Client: The target is the PA domain of Arabidopsis thaliana subtilisin-like protease SBT5.5: YAPLVYAPDVVVPGVSRNDAMLCLPNALSPDHVRGKVVLCLRGYGSGSTIGKGLEVKRAGGVGMILANSRDNDAFDVESHFVPTALVFSSTVDRIL

The starting antibody Fv is: VH: QITLKESGPTLVKPTQTLTLTCTVSGFSLSSSQVHWIRQPPGKALEWLGVIVSSGYKYYNAAFMSRLTITKDNSKNQVVLTMNNMDPVDTATYYCAREDFRTFAFDYWGQGTLVTVSS VL: DIQMTQSPSSLSASVGDRVTITCKASQDIGSDLAWYQQKPGKAPKLLIYDASNLHTGVPDRFSGSGYGTDFTFTISSLQPEDIATYFCQQNYLTYGTFGQGTKLEIK

Predicted structure:
Amino acid sequence: YAPLVYAPDVVVPGVSRNDAMLCLPNALSPDHVRGKVVLCLRGYGSGSTIGKGLEVKRAGGVGMILANSRDNDAFDVESHFVPTALVFSSTVDRIL
Amino acid sequence: QITLKESGPTLVKPTQTLTLTCTVSGFSLSSSQVHWIRQPPGKALEWLGVIVSSGYKYYNAAFMSRLTITKDNSKNQVVLTMNNMDPVDTATYYCAREDFRTFAFDYWGQGTLVTVSS
Amino acid sequence: DIQMTQSPSSLSASVGDRVTITCKASQDIGSDLAWYQQKPGKAPKLLIYDASNLHTGVPDRFSGSGYGTDFTFTISSLQPEDIATYFCQQNYLTYGTFGQGTKLEIK
Repeated sequence: YAPLVYAPDVVVPGVSRNDAMLCLPNALSPDHVRGKVVLCLRGYGSGSTIGKGLEVKRAGGVGMILANSRDNDAFDVESHFVPTALVFSSTVDRIL
Repeated sequence: QITLKESGPTLVKPTQTLTLTCTVSGFSLSSSQVHWIRQPPGKALEWLGVIVSSGYKYYNAAFMSRLTITKDNSKNQVVLTMNNMDPVDTATYYCAREDFRTFAFDYWGQGTLVTVSS
Repeated sequence: DIQMTQSPSSLSASVGDRVTITCKASQDIGSDLAWYQQKPGKAPKLLIYDASNLHTGVPDRFSGSGYGTDFTFTISSLQPEDIATYFCQQNYLTYGTFGQGTKLEIK
């Protein structure tokens, strides 16, 4: 059982909150992510998201919730470096 | 239905500690970010700090030596404590909720004017 | 630290006029800018987020544009109830900063 953090809330100082929201490389603060599950947005509805899971793992996170940026975007099931759950964009309101 | 309301003293003497409470309704503090912002009379808004859903805090560097923000999720309260008040700290103090998607402040309390004078 | 410079500091216009206010960021903030309306004795009210998107319930005479460092807020046809001070705010960083405000009066 691990606490959930919303990625923009654990941004590295000086990095944009949108970069953190997308869990882009080096955007997440290890001091605030260690031992936690991180909620990331996918961004645009194409392309691989393996880099987001890698960033969560690099920062010491134990899991990721990856939300589509739009409800109509397709889910891509990928083998992430941390346990990952995929959710609709609209589900984020319920999680948060 | 979402509301925030600031409460606390309206008059404080120099060197005293200010404690303000933001009481929220219609949303959960365990899943939200609440900011404190102040506005000196006739001047621009000044961001003071934020307590995020997980309880982590960010403070404006200009105030961080005398500023503390805490919360109690079960009481729906976010508390601002500011030490060593000075007349220049006279301002209307607001709490505001951040929209988690856009980071804009979509709901504000009505504000409370705090006057610091002898 | 990101400085937000707003201009003009005040203006007067007639009902029906097109009003334009600008906001300049000291660094590239993409579209991470909000506009607020504040009436005397009241808290600010969100009008526009992400530089150009109207907040729910905001009349479409209000609009915003810009990207990077230069942003514009427009009232297409000024109404009497639009008397207020208008602020921009960057929310690119957690430490958000506000412009100094533009006081709008009707002549």

Consultant: Every structure and binding effect here is a computational prediction, with no experimental measurement behind it.

Client: Numbering each chain sequentially, is the variant with VH Val52Lys, Tyr58Val and Glu98Lys plus VL Asn91Trp predicted to hold the target more tightly?

Consultant: The starting design, our baseline, has no reliable pose to show what these residues touch. Seemingly not, though; the predicted grip loosens. The variant's placement is also uncertain, so contacts can't explain why.

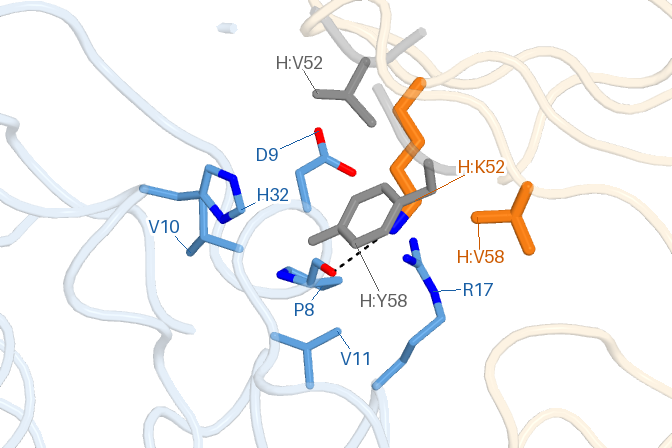
VH Val52Lys and Tyr58Val, with old side chains gray, new ones orange, and target residues including Asp9, Val11 and His32 blue. The close-ups each come from a single predicted structure, whose polar contacts are dashed; only those that persist from model to model count as bonds in the text.

Client: Should VL Thr94Ile and Tyr95Glu, whose original contacts are likewise unknown, go into the affinity-maturation round?

Consultant: Yes; they greatly boost predicted binding, and this becomes the baseline. A well-defined pose emerges, with VL Ile94 against the target's Val11 and Arg17, while VL Glu95 makes no lasting contact. Isoleucine's larger nonpolar surface plausibly suits that patch, though the two substitutions aren't separated here.

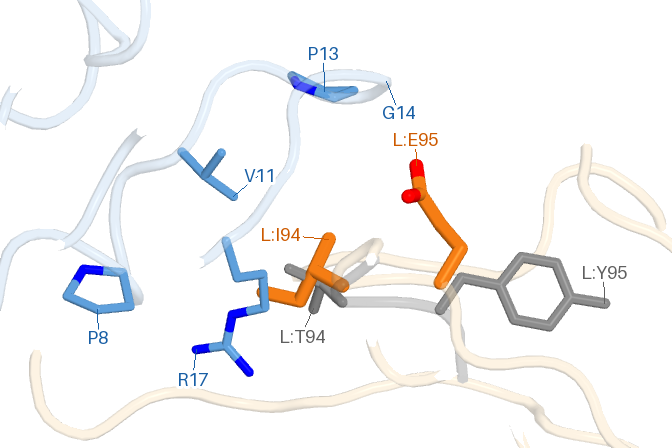
VL Thr94Ile and Tyr95Glu with target Val11, Pro13, Gly14 and Arg17.

Client: I'm deciding whether to order VH Tyr56Ala with VL Asp32Tyr. VH Tyr56 rests on target Val10 and His32 and hydrogen-bonds to Lys36 and the His32 backbone; VL Asp32 hydrogen-bonds to target Asn18. Is computed binding better or worse?

Consultant: Neither; it's predicted to be about the same, so the baseline stays. VH Ala56 touches only His32, while VL Tyr32 both bonds to and leans on Asn18. Elsewhere, two hydrogen bonds to target Asp9 disappear and VL Glu95 reaches target Pro13 and Gly14, so gains may offset losses.

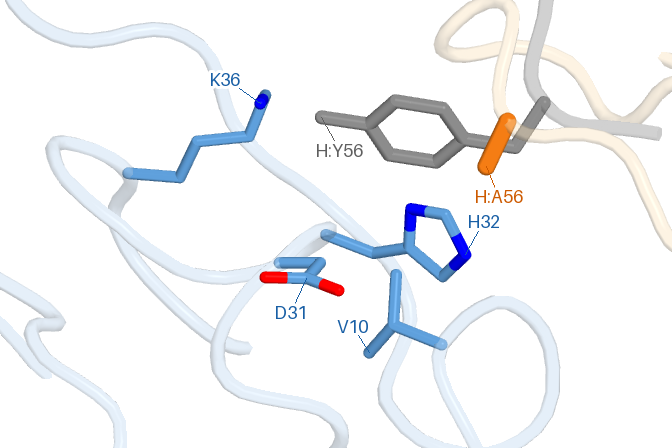
VH Tyr56Ala with target Val10, Asp31, His32 and Lys36.

Client: Is VH Tyr56Ala alone, removing that same ring from target Val10, His32 and Lys36, expected to tighten the hold?

Consultant: Seemingly not; the modelled grip stays similar, and it isn't adopted. Alanine again keeps just the His32 contact, suggesting that the tyrosine contributes less than its hydrogen bonds would imply.

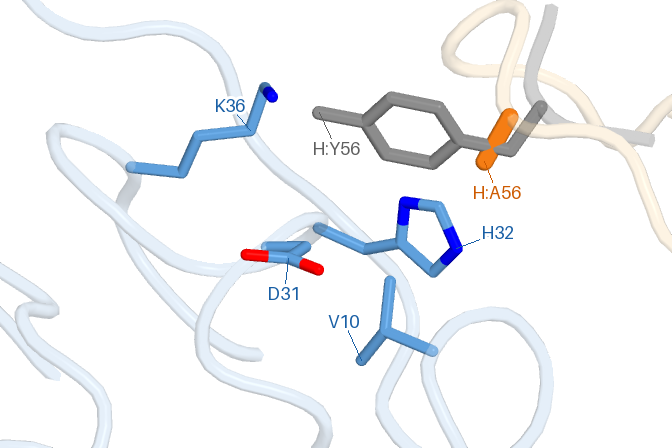
VH Tyr56Ala alone, with target Val10, His32 and Lys36.

Client: Should VH Leu29Val, Ser53Ala and Tyr56Ala go forward with VL Tyr92His? Besides the VH Tyr56 contacts, VH Ser53 hydrogen-bonds to target Asp9, VL Tyr92 meets target Ser16 and the Arg17 backbone, and VH Leu29 has no persistent contact.

Consultant: Yes; they seem to boost predicted binding slightly, and all four enter the baseline. VH Ala53 only grazes Asp9, VH Ala56 keeps His32, VH Val29 stays off the interface, and VL His92 preserves the tyrosine's contacts. VL Glu95 gains target Pro13 and Gly14, but it has done that before without benefit, so the source of this small gain is unclear.

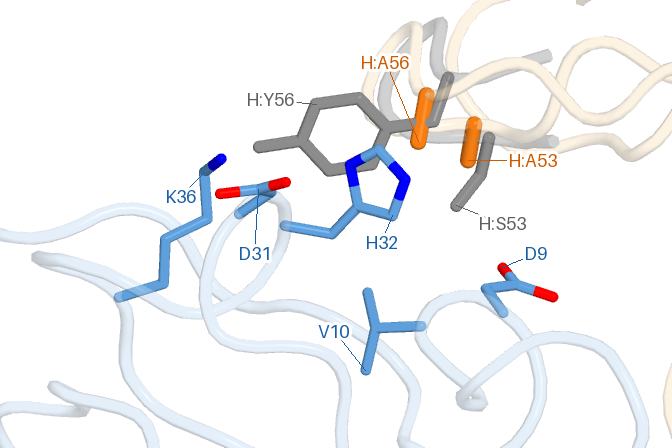
VH Tyr56Ala and Ser53Ala with target Asp9, Val10, His32 and Lys36.

Client: Is predicted binding better or worse for VH Tyr58Ser with Arg101Phe? VH Tyr58 hydrogen-bonds to the target backbone at Asp9 and Val11 and lies against Val11, Pro13 and His32. VH Arg101 forms a salt bridge with target Asp93.

Consultant: Much worse; predicted binding drops sharply, and the pose becomes uncertain. Serine is probably too short to replace the tyrosine, and phenylalanine cannot pair with a carboxylate. Either loss could be responsible.

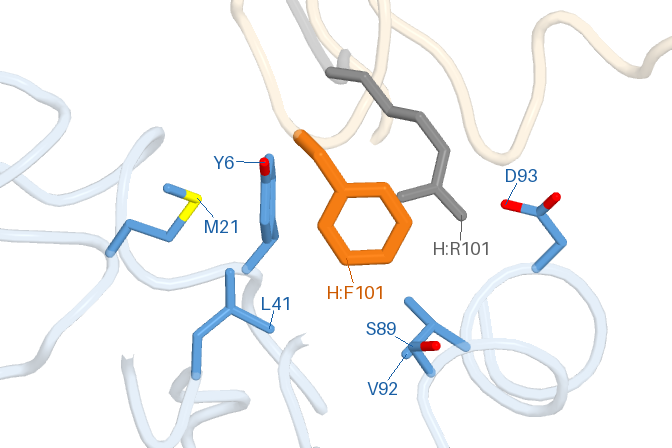
VH Arg101Phe with target Tyr6, Ser89, Val92 and Asp93.

Client: Does combining VH Val52Lys, Arg101Asn and Phe103Glu with VL Leu93Gln tighten the modelled hold? In that order, the old residues contact target Asp9, Asp93, Pro8 with Arg17, and Gly14 with Val15.

Consultant: Seemingly not; the computed grip loosens greatly. No dependable pose remains. Making three hydrophobic contact residues polar or charged while removing a salt bridge is likely too disruptive, though I can't apportion the blame.

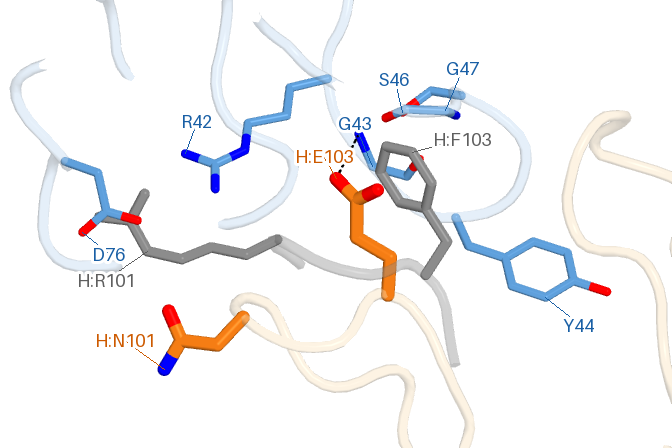
VH Phe103Glu and Arg101Asn, with the old binder overlaid on the new pose, and target Arg42, Tyr44 and Asp76.

Client: VH Val52 sits against target Asp9. Should VH Val52Tyr go into the maturation round?

Consultant: No; it seems to undermine predicted binding severely. The tyrosine still touches Asp9 and even adds packing and a hydrogen bond with target Arg17. However, VH Gln33 and Tyr58 lose their hydrogen bonds to Asp9, and VH Tyr58 stops packing against target Val11. The bulky ring probably disturbs its neighbours' fit.

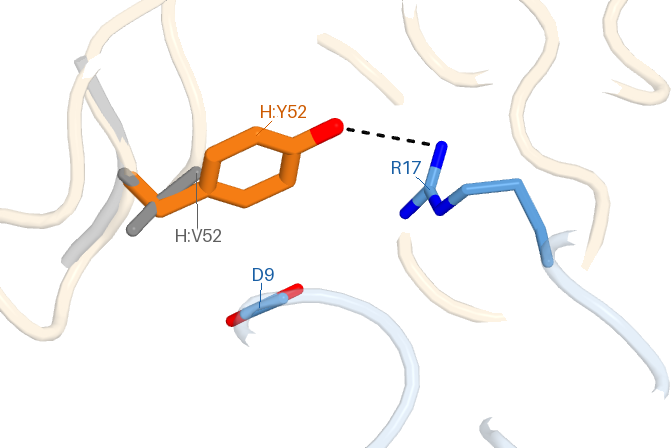
VH Val52Tyr with target Asp9 and Arg17.

Client: I'm considering ordering the reversions VH Ala53Ser and VL Ile94Thr. The alanine skims target Asp9, and the isoleucine covers target Val11 and Arg17. Better or worse than the baseline?

Consultant: Far worse; modelled binding drops steeply. VH Ser53 still only skims Asp9, while VL Thr94 scarcely reaches Val11 or Arg17. Nearby, VL Leu93 and Glu95 lose their packing with target Val15 and Pro13. Losing isoleucine's nonpolar bulk is the likelier cause, although it isn't isolated.

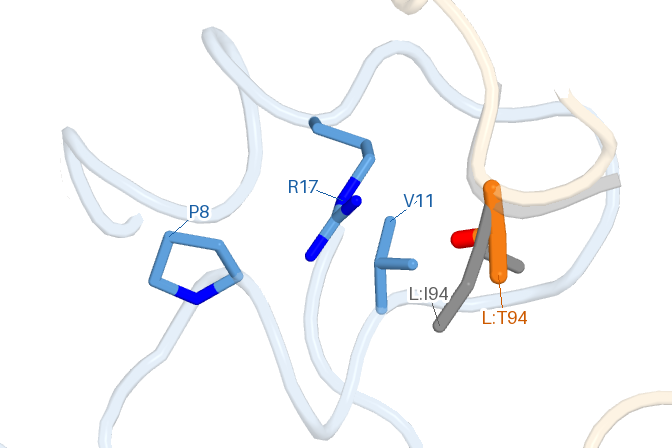
VL Ile94Thr with target Pro8, Val11 and Arg17.

Client: VH Gln33 touches and hydrogen-bonds to target Asp9. Is the VH Gln33Lys variant expected to hold on more tightly?

Consultant: Seemingly not; its predicted grip stays similar, and the baseline stands. Lysine forms a salt bridge with Asp9, but the VH Phe100 backbone loses its hydrogen bond to target Tyr6. That loss, or the cost of stripping water from the charges, may cancel the benefit.

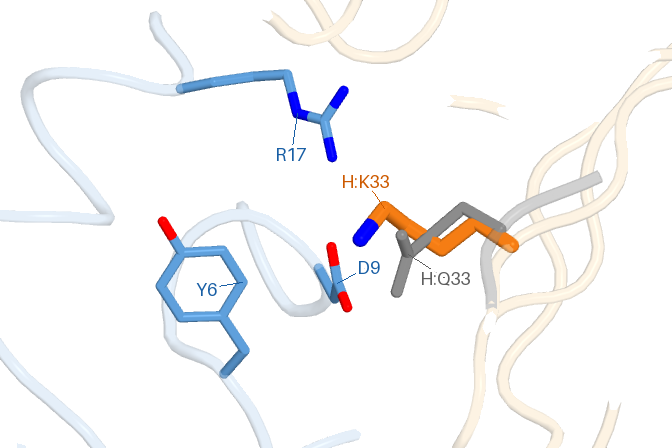
VH Gln33Lys with target Tyr6, Asp9 and Arg17.

Client: Should VH Glu98Trp and VL Glu95His go forward? VH Glu98 pairs with target Arg17 while sitting near the similarly charged Asp9. VL Glu95 touches target Pro13 and hydrogen-bonds to the Gly14 backbone.

Consultant: No; they are predicted to undermine binding badly. The complex no longer has a trustworthy arrangement. Any relief of repulsion from Asp9 is probably outweighed by losing the Arg17 salt bridge and accommodating a large indole, though the histidine may contribute too.

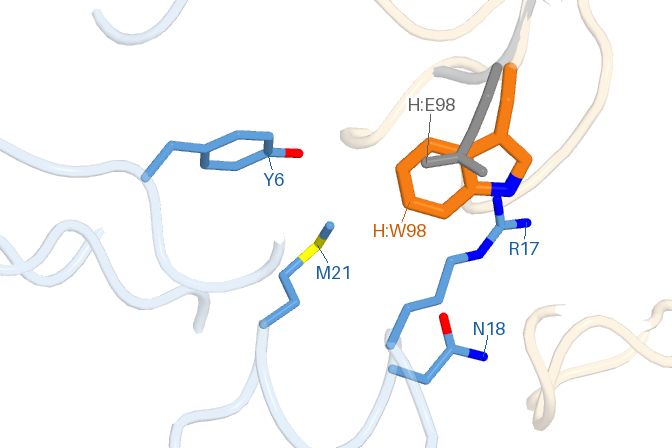
VH Glu98Trp, with the old binder overlaid on the new pose, and target Tyr6, Arg17, Asn18 and Met21.

Client: Is VH Gln33Val, Ala53Ser and Ala104Ser with VL Asp32Tyr better or worse? VH Gln33 bonds to target Asp9, VH Ala53 brushes it, VH Ala104 has no stable contact, and VL Asp32 bonds to target Asn18.

Consultant: Neither; expected binding is about the same, so the variant isn't kept. VH Val33 and Ser53 only brush Asp9, and VH Ser104 finds no partner. VL Tyr32 keeps the Asn18 bond and adds packing, while VL Glu95 slips off target Pro13. Opposing effects could be hidden within the combination.

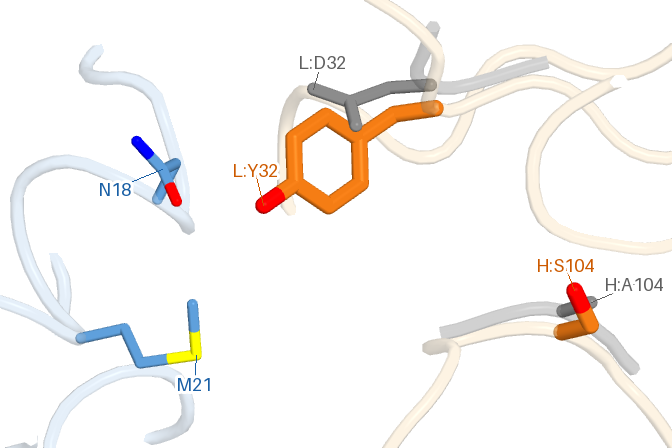
VL Asp32Tyr and VH Ala104Ser with target Asn18 and Met21.

Client: Do VH Ser54Ile, Tyr58Ile, Glu98Gln and Phe103Glu tighten the computed hold? On the target, the serine grazes Val5, the tyrosine bonds to the Asp9 and Val11 backbone, the glutamate pairs with Arg17, and the phenylalanine covers Pro8 and Arg17.

Consultant: Seemingly not; the predicted grip is far looser. Without a credible pose, I can only infer that losing two aromatic rings and a charge pair leaves this stretch of the target poorly supported.

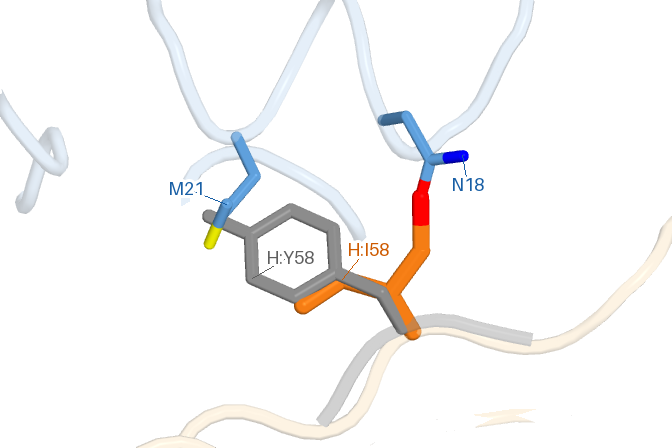
VH Tyr58Ile, with the old binder overlaid on the new pose, and target Asn18 and Met21.

Client: Should VH Val52Thr with VL His92Tyr, Leu93Arg and Glu95Gln enter the maturation round? On the target, the valine meets Asp9, the histidine Ser16 and Arg17, the leucine Gly14 and Val15, and the glutamate Pro13 and Gly14.

Consultant: No; the set seems to weaken computed binding. VH Thr52 and VL Tyr92 retain the old contacts, and VL Gln95 hydrogen-bonds to the Pro13 backbone. VL Arg93 bonds to the Gly14 backbone but gives up Val15, and VH Tyr58 loses its packing with target Val11. Polar bonds may be poor compensation for those hydrophobic contacts.

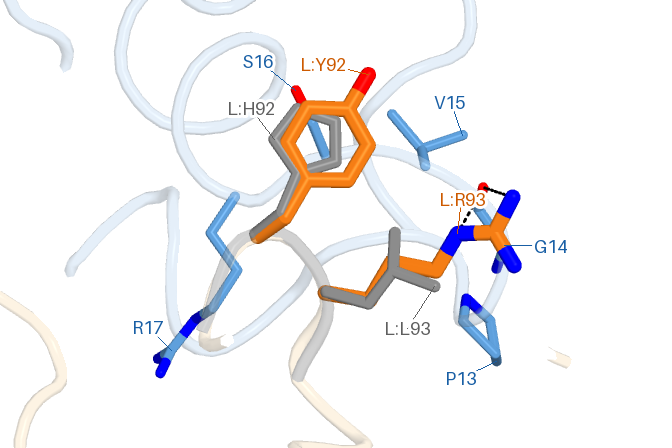
VL Leu93Arg and His92Tyr with target Gly14, Val15, Ser16 and Arg17.

Client: I'm deciding whether to order VH Gln33Val alone, replacing the glutamine that hydrogen-bonds to target Asp9. Is its expected binding better or worse?

Consultant: Better; predicted binding improves, and this becomes the baseline. Valine hardly touches Asp9 and nothing is gained elsewhere, so the contacts don't explain it. The result does suggest that its three companions in the earlier combination together masked a benefit.

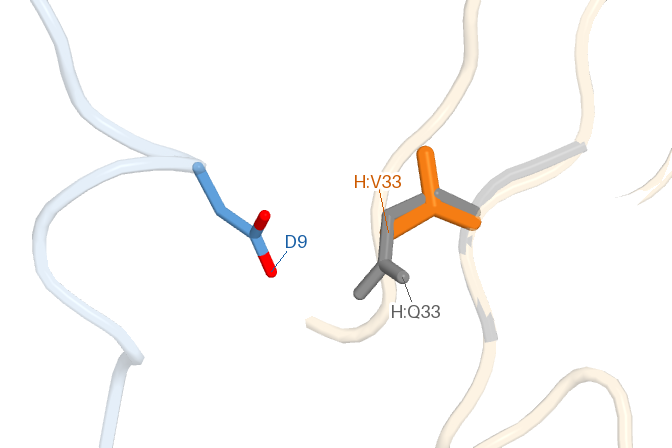
VH Gln33Val with target Asp9.

Client: Is VL His92Tyr with Glu95Gln predicted to hold on more tightly? The histidine still contacts target Ser16 and Arg17, and the glutamate Pro13 and Gly14.

Consultant: Seemingly not; the modelled grip stays similar, leaving the baseline unchanged. VL Tyr92 makes the same contacts, and VL Gln95 keeps Pro13 without the Gly14 hydrogen bond, which therefore looks dispensable.

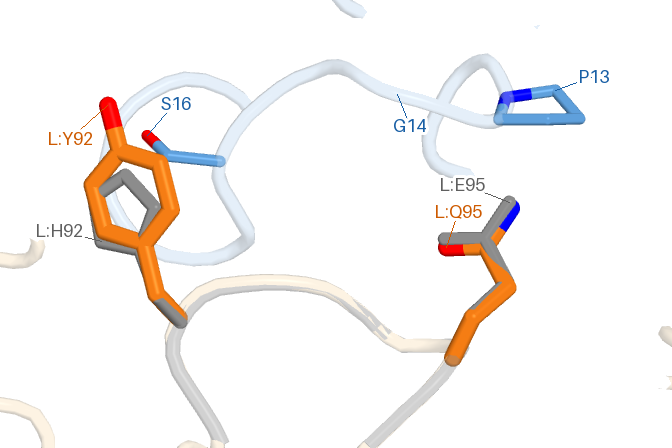
VL His92Tyr and Glu95Gln with target Pro13, Gly14 and Ser16.

Client: VL His92 leans on target Ser16 and bonds backbone to backbone with Arg17. Should VL His92Asp go into the maturation round?

Consultant: Optional; predicted binding seems unaffected, and histidine stays. Aspartate keeps both contacts and adds a hydrogen bond to Ser16. The position is probably tolerant because different side chains can support the same backbone bond.

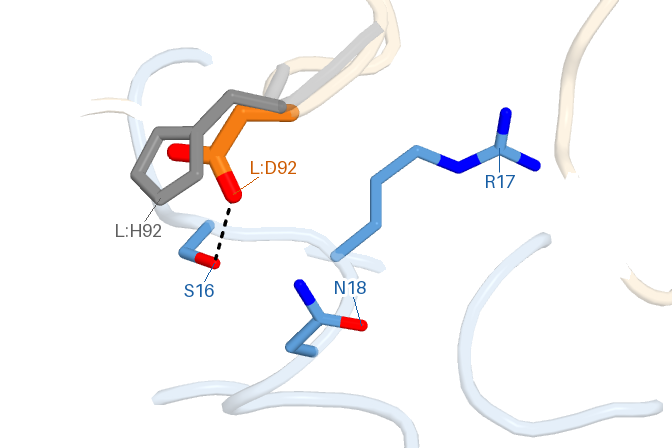
VL His92Asp with target Ser16, Arg17 and Asn18.

Client: What about ordering VL His92Tyr with Glu95Tyr, changing those same contacts with target Ser16 and Arg17, and with Pro13 and Gly14? Better or worse?

Consultant: Neither; computed binding is about the same, so the baseline holds. VL Tyr92 preserves its contacts, and VL Tyr95 rests on Pro13 without bonding to Gly14. Both are the starting residues, which further points to VL Ile94 as the source of the large early gain.

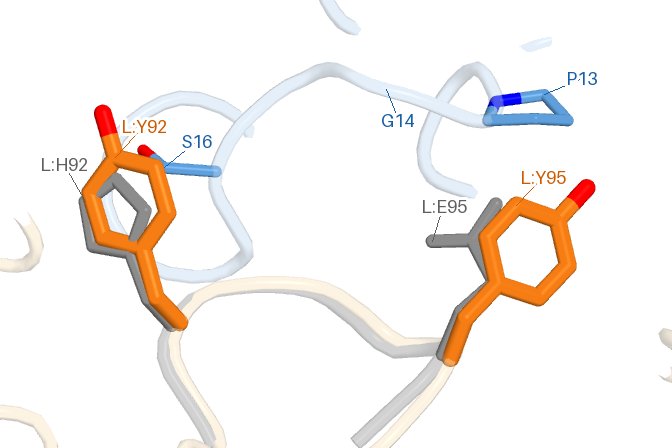
VL His92Tyr and Glu95Tyr with target Pro13, Gly14 and Ser16.

Client: Which design is best overall?

Consultant: The one carrying VH Leu29Val, Gln33Val, Ser53Ala and Tyr56Ala with VL Tyr92His, Thr94Ile and Tyr95Glu. It has a confidently modelled interface and is predicted to bind far better than the start: VH: QITLKESGPTLVKPTQTLTLTCTVSGFSVSSSVVHWIRQPPGKALEWLGVIVASGAKYYNAAFMSRLTITKDNSKNQVVLTMNNMDPVDTATYYCAREDFRTFAFDYWGQGTLVTVSS VL: DIQMTQSPSSLSASVGDRVTITCKASQDIGSDLAWYQQKPGKAPKLLIYDASNLHTGVPDRFSGSGYGTDFTFTISSLQPEDIATYFCQQNHLIEGTFGQGTKLEIK

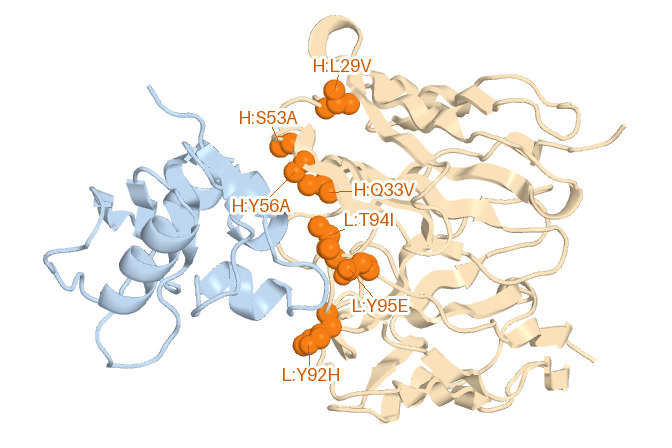
The whole final complex, target pale blue and binder pale orange, with side chains that differ from the start as orange spheres.

Client: So what does this target want from a binder?

Consultant: The predictions favor nonpolar packing along the target from Pro8 to Arg17: VL Ile94 on Val11 and Arg17, VL Leu93 on Gly14 and Val15, and VH Phe103 on Pro8 and Arg17. They also favor keeping VH Tyr58 for its bonds to the target backbone, an acidic VH Glu98 opposite Arg17, and a basic VH Arg101 opposite Asp93. Support for these comes from combined substitutions, while VH Phe100, lying against target Tyr6, Asp93 and Leu96, is never varied.

Beside target Asp9, compact valines at VH 33 and 52 are favored, whereas VH 56 and VL 32, 92 and 95 tolerate some variety. The predictions argue against bulk at VH 52, against removing the charge pairs, and against trading hydrophobic packing for extra polar bonds.